The target is a protease from Chitinophaga.

Target sequence: MKNQFIAMAVILSVFSFTACQQSQSTQHNTTQQVQETTAAVAEPVAADSSIPVLETVMFAPAKVKAGKPILVKFTVNNPTTKEQAFCKWHTPFEQRFLNSFFEVTNSKGEAVQYKGAMAKRVTPPPADTYIKVPAKGSVSAEIDLLMGYKIETPGTYKVVYQGEGVSGLTKVNEVTITVE

Starting binder sequence: MDEELIELGERIVDELGDRFAELYDDEGRRYYFQRDKSGDLLITPDREIAERLRREYEVEVASPEEVERARRRLRR

Predicted complex (target, then binder):
Amino acid sequence: MKNQFIAMAVILSVFSFTACQQSQSTQHNTTQQVQETTAAVAEPVAADSSIPVLETVMFAPAKVKAGKPILVKFTVNNPTTKEQAFCKWHTPFEQRFLNSFFEVTNSKGEAVQYKGAMAKRVTPPPADTYIKVPAKGSVSAEIDLLMGYKIETPGTYKVVYQGEGVSGLTKVNEVTITVE
Amino acid sequence: MDEELIELGERIVDELGDRFAELYDDEGRRYYFQRDKSGDLLITPDREIAERLRREYEVEVASPEEVERARRRLRR
């Protein structure tokens, strides 16, 4: 019953999307009609149906020794010919856990306790929260899962990304990590 | 941590000039509140994480007495 923090974080993610669209909206008054000038919107905007698909892969070592960092790496690839961007909130690109953006479960399917920080953001997101991905390029960042999740026992853990509603990074694969 | 504690903690931090504050919920669980340089309210139950963030942002610590006084004043 105490999941109110998660609900409030979801509300903050709605502000993120609105801010991204506002920085774009000075162009035309018809947002649903796609014009053939769907040329690169530098800002990530969910309402623009021409927004290029960034491809994100999560990587972690299959096995990690207990007590050592558990590094989870995101690589965001831009397969298009135009620069793209995404919001770093709720991703490893922030370089710290300011929200629980993974679901971490043990081999019994039980959720691992989140112990990181929660941020109540100032909205709309400042421009410097957006990470640019060069045309045909990629960017990467990694984060130590132990800085956000109370993984204290050896065993196998599944990690599922939950931040897409804020970051705009979708279809991120899950990983399985054995702590020994 | 419930929404009421978040709202109270934000008001306490604002009253105390954005200083680092330790608060407890109705079940006695401890939480640390502070603001970063962007104005975001940061909340964590973990002391080590809280201290790392506090040092990064060079935030002054409110005394327990100041926090409790502000809490009583703002508890509505």

Every structure and binding effect described here is a computed prediction rather than a measurement.

Q: What does L42E, in the binder's third strand, do to the starting design?

A: It is expected to hurt. L42 rests against target L98 and A119, and with glutamate the binder has no reliable placement. These nonpolar neighbours probably cannot compensate for burying a charge.

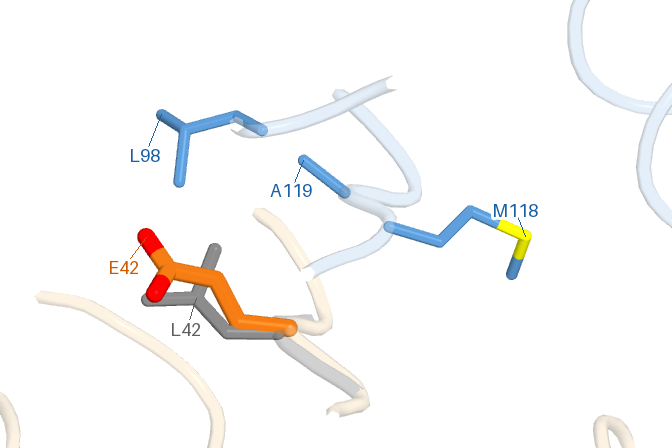
L42E is overlaid on the earlier pose, with the old side chain gray, the new one orange, and target L98, M118 and A119 blue. Only one of the repeated predictions is pictured each time, with dashes for its possible hydrogen bonds; the text goes by what most predictions agree on, which may be fewer bonds.

Q: How does G39L, on the same strand, fare?

A: It brings a predicted loss. G39 only grazes target V122, and the leucine variant has no dependable pose. There may be little room for a side chain here.

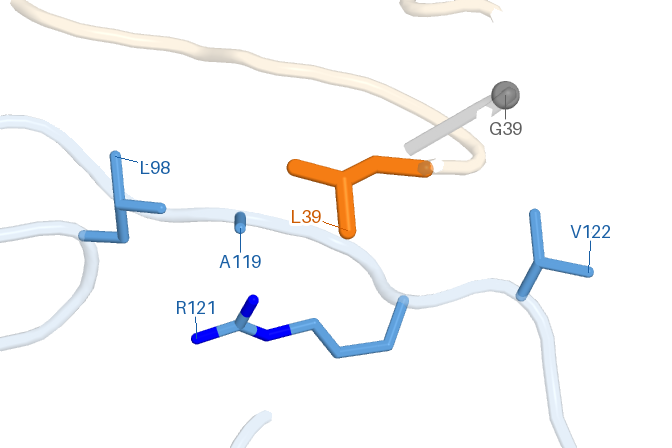
G39L is laid onto the earlier pose near target L98, A119, R121 and V122.

Q: What about a more flexible side chain, with G39M?

A: This variant is also inferior by the score, and its position on the target is uncertain. Methionine is unbranched, so leucine's branching seems unlikely to be the whole problem.

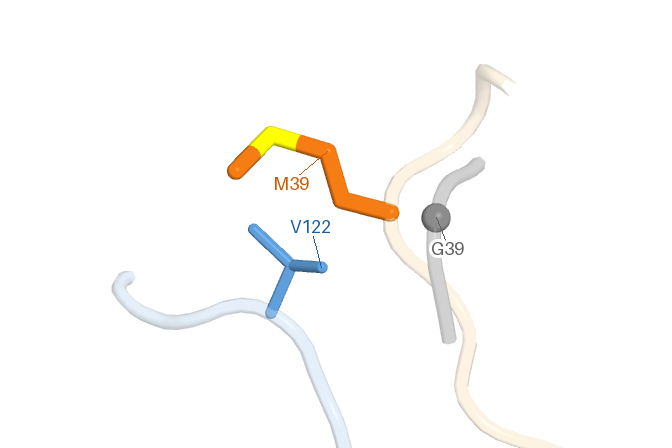
G39M appears beside target V122 in the earlier pose.

Q: And an aromatic ring, with G39Y?

A: The result is again a poorer predicted binder, with no clear pose. All three replacements suggest that the spot near target V122 needs glycine's small size or its backbone freedom.

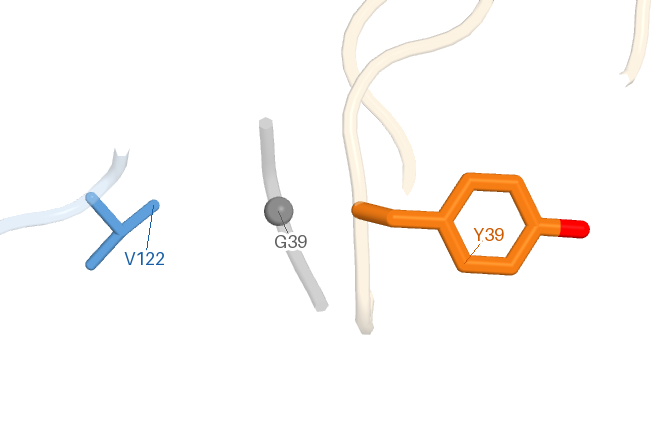
G39Y is superimposed on the earlier pose next to target V122.

Q: What follows from reversing a charge in the binder's second helix with E56K?

A: A predicted loss follows. E56 forms a salt bridge with target R96, whereas the variant cannot be placed with confidence. Lysine would remove that attraction and probably repel the arginine.

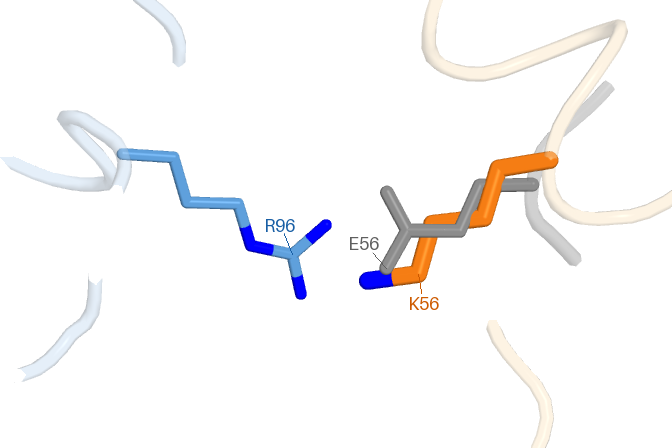
E56K is shown with target R96.

Q: Does E60I, in a binder loop, matter?

A: It is expected to hurt. E60 has no consistent contact with the target, yet the variant's pose is unreliable. The contacts do not explain this result.

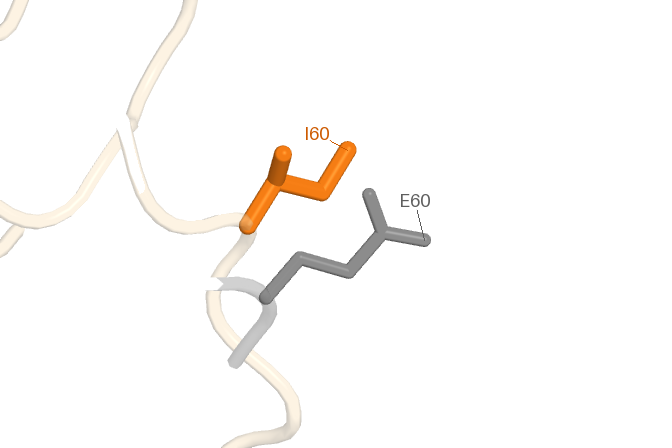
E60I is shown with no target residue close enough to draw.

Q: How does E27D, which shortens an acidic loop residue, compare?

A: It is inferior by the score. E27 makes no lasting contact and the charge is preserved, so the interface offers no reason for the loss or for the variant's uncertain placement.

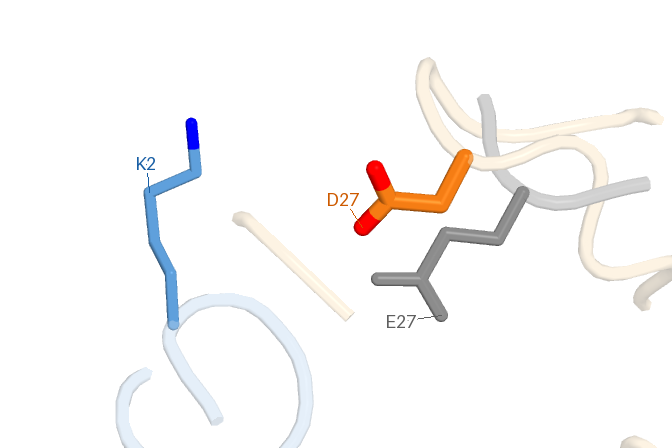
E27D appears with target K2.

Q: What happens with L41K, in the third strand?

A: The variant is a poorer predicted binder. L41 shares a backbone hydrogen bond with target K120, and no trustworthy pose emerges with lysine. A positive side chain so near K120 may be unfavorable.

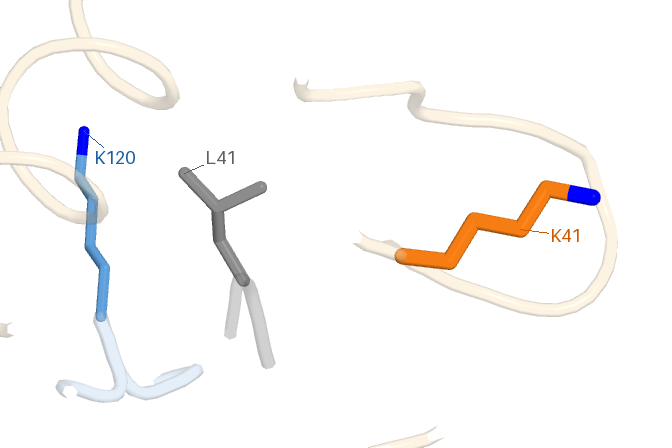
L41K is set on the earlier pose beside target K120.

Q: What is the effect of I49M, in the second helix?

A: It gives a predicted loss. I49 lies against target K115 and M147, while the methionine variant has no well-defined position. The longer side chain may fit this space poorly.

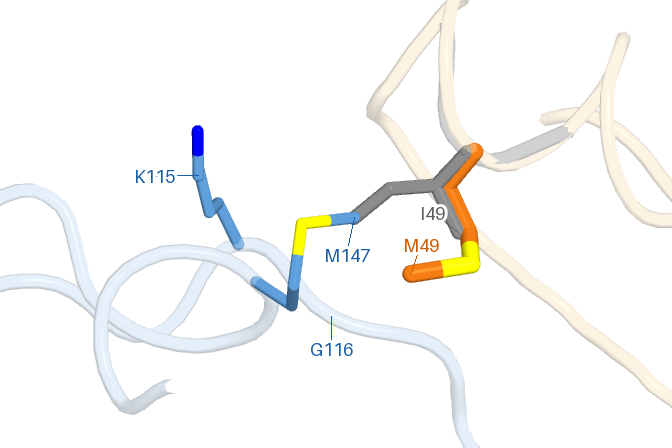
I49M is overlaid on the earlier pose with target K115, G116 and M147.

Q: Does M1F, at the binder's amino terminus, make a difference?

A: The score is essentially unchanged. M1 touches target F5, and F1 touches target M118 instead. One hydrophobic contact seems to replace another, and the substitution is not kept.

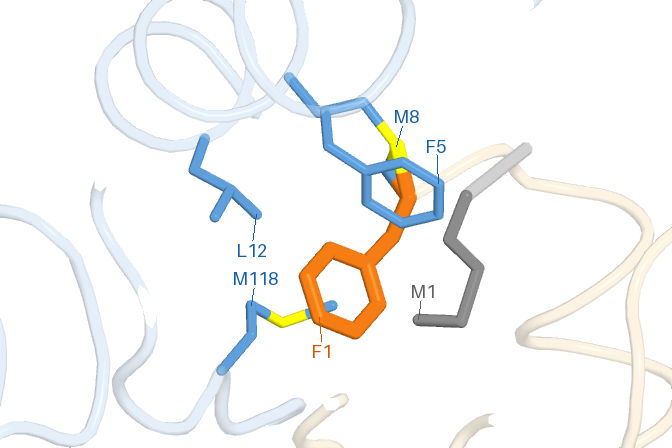
M1F is shown near target F5, M8, L12 and M118, with the old binder laid onto the new pose.

Q: How does the third strand take a small polar residue, with L42T?

A: This substitution is expected to hurt, and it leaves the pose in doubt. Since uncharged threonine loses as well as glutamate, target L98 and A119 probably favor leucine's hydrophobic bulk.

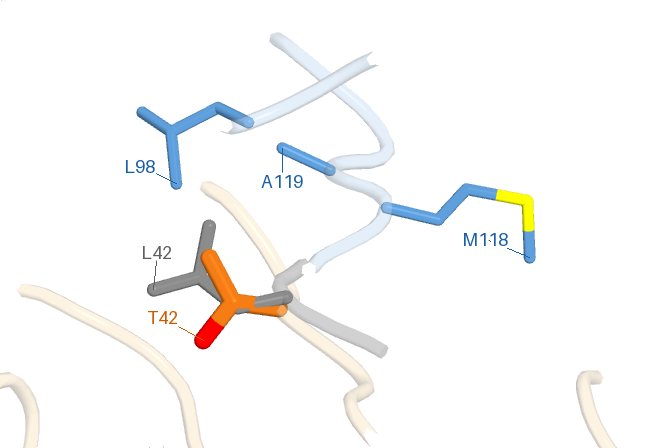
L42T appears with target L98, M118 and A119.

Q: And threonine in the second helix, with I49T?

A: It brings a large predicted gain and becomes the working design. Where isoleucine leans on target K115 and M147, T49 hydrogen-bonds to the backbone of K115 and sits against target G116. The pose shifts, so that binder D46 touches K115 and binder E48 forms a salt bridge with it. Given the loss with methionine, a short side chain able to meet the polar backbone seems to suit this site, perhaps also letting its neighbours approach.

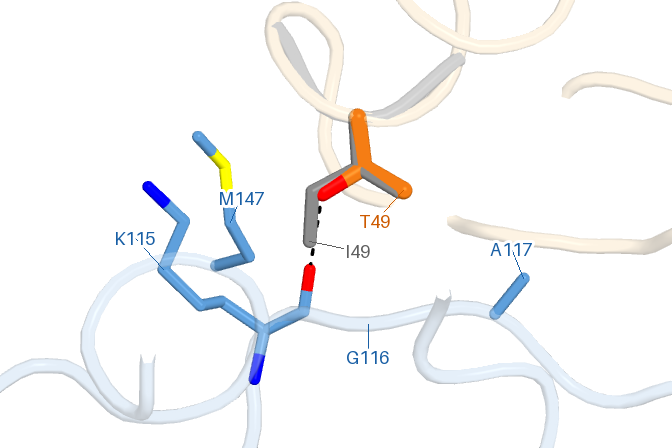
I49T is shown with target K115, G116, A117 and M147, the old binder overlaid on the new pose.

Q: What does L8N, in the first helix, do to the working design?

A: The prediction stays about level. Neither residue holds a contact with the target. The pose moves and binder Y57 settles against target R96, but without a clear benefit, so L8 stays.

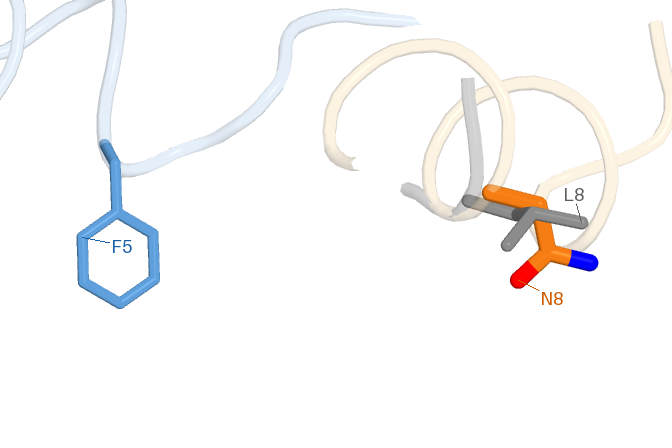
L8N is drawn with target F5.

Q: How does Y57D, in the second helix, compare?

A: It is superior by the score and joins I49T in the working design. By now Y57 only brushes target R96, whereas D57 forms a salt bridge with it. As the pose shifts, binder D46 gains a salt bridge to target K115. Binder D40 loses its hydrogen bond to the backbone of target V122, and binder L53 leaves target L98. The new charge pairs probably outweigh those losses.

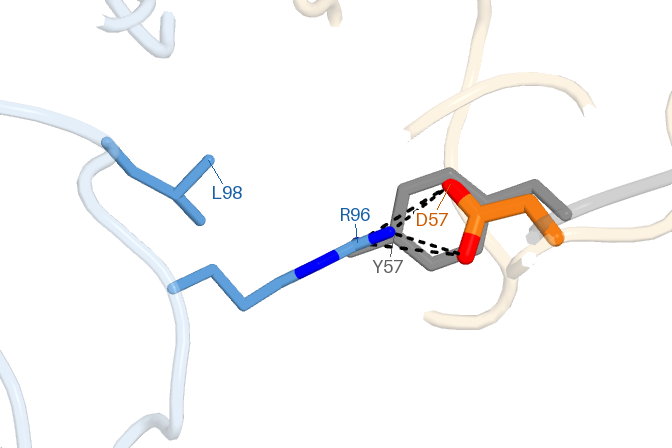
Y57D appears with target R96 and L98.

Q: What does L41K do with I49T+Y57D in place?

A: It is again a predicted loss, so L41 stays. K41 retains the backbone hydrogen bond to target K120 but lacks leucine's packing against that residue. In the altered pose, binder E10 presses against K120, while binder I6 loses contact with target M118. Leucine probably suits the hydrocarbon stem of K120 better than another positive charge does.

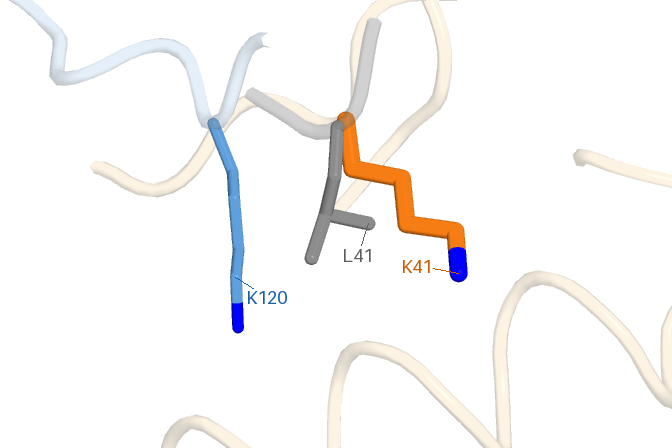
L41K is shown beside target K120.

Q: What about lysine in the first helix, with I6K?

A: It is about neutral by the score and is not carried forward. I6 nestles against target M118, while K6 hardly reaches it in a shifted pose. This contact therefore seems to contribute little.

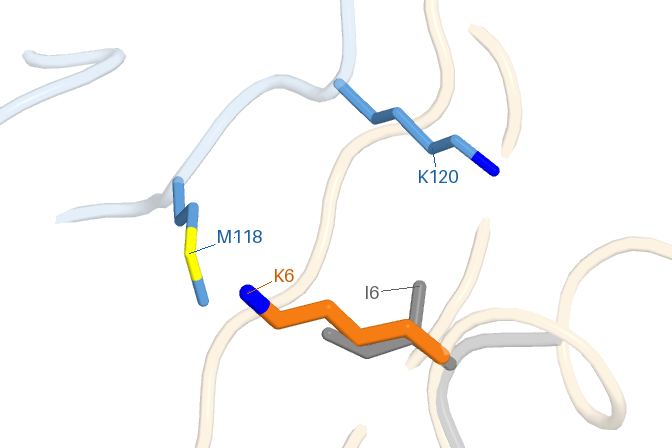
I6K is drawn with target M118 and K120.

The best design overall carries I49T+Y57D. It is a far better predicted binder than the start, and its interface is modelled with confidence.

Final binder sequence: MDEELIELGERIVDELGDRFAELYDDEGRRYYFQRDKSGDLLITPDRETAERLRREDEVEVASPEEVERARRRLRR

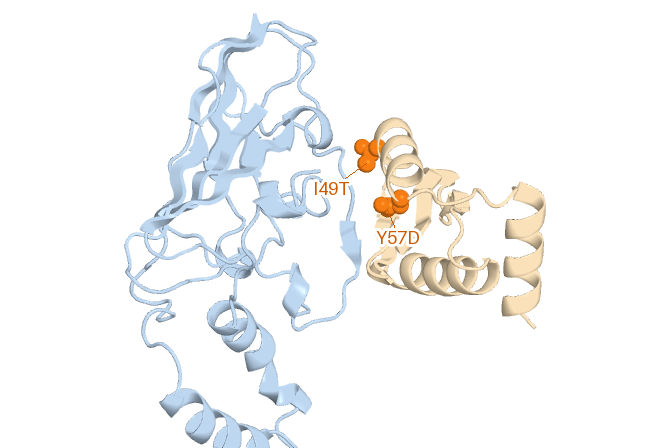
The final complex shows the target in pale blue and the binder in pale orange, with the I49T+Y57D side chains as orange spheres.

For this target, the predictions favor a binder strand that pairs with the target's backbone. Binder L41 and I43 make backbone hydrogen bonds with target K120 and M118, and binder T44 bonds to the backbone of target G116. Hydrophobic side chains complete the pairing, with leucine favored at binder position 41, against target K120, and at 42, against target L98 and A119. At binder position 49, the preference is for a short side chain that can hydrogen-bond, as threonine does.

Around this core, the favored design meets the target's basic residues with acids: binder E56 and D57 face R96, D46 and E48 face K115, E10 faces K120, and D40 faces R121. Of these acids, only positions 56 and 57 are tested directly.

Binder positions 1, 6 and 8 tolerate the substitutions tried. The predictions argue against bulk at 39, lysine at 41 or 56, polar or charged residues at 42, and methionine at 49. They also favor keeping E27 and E60, although no contact shows why.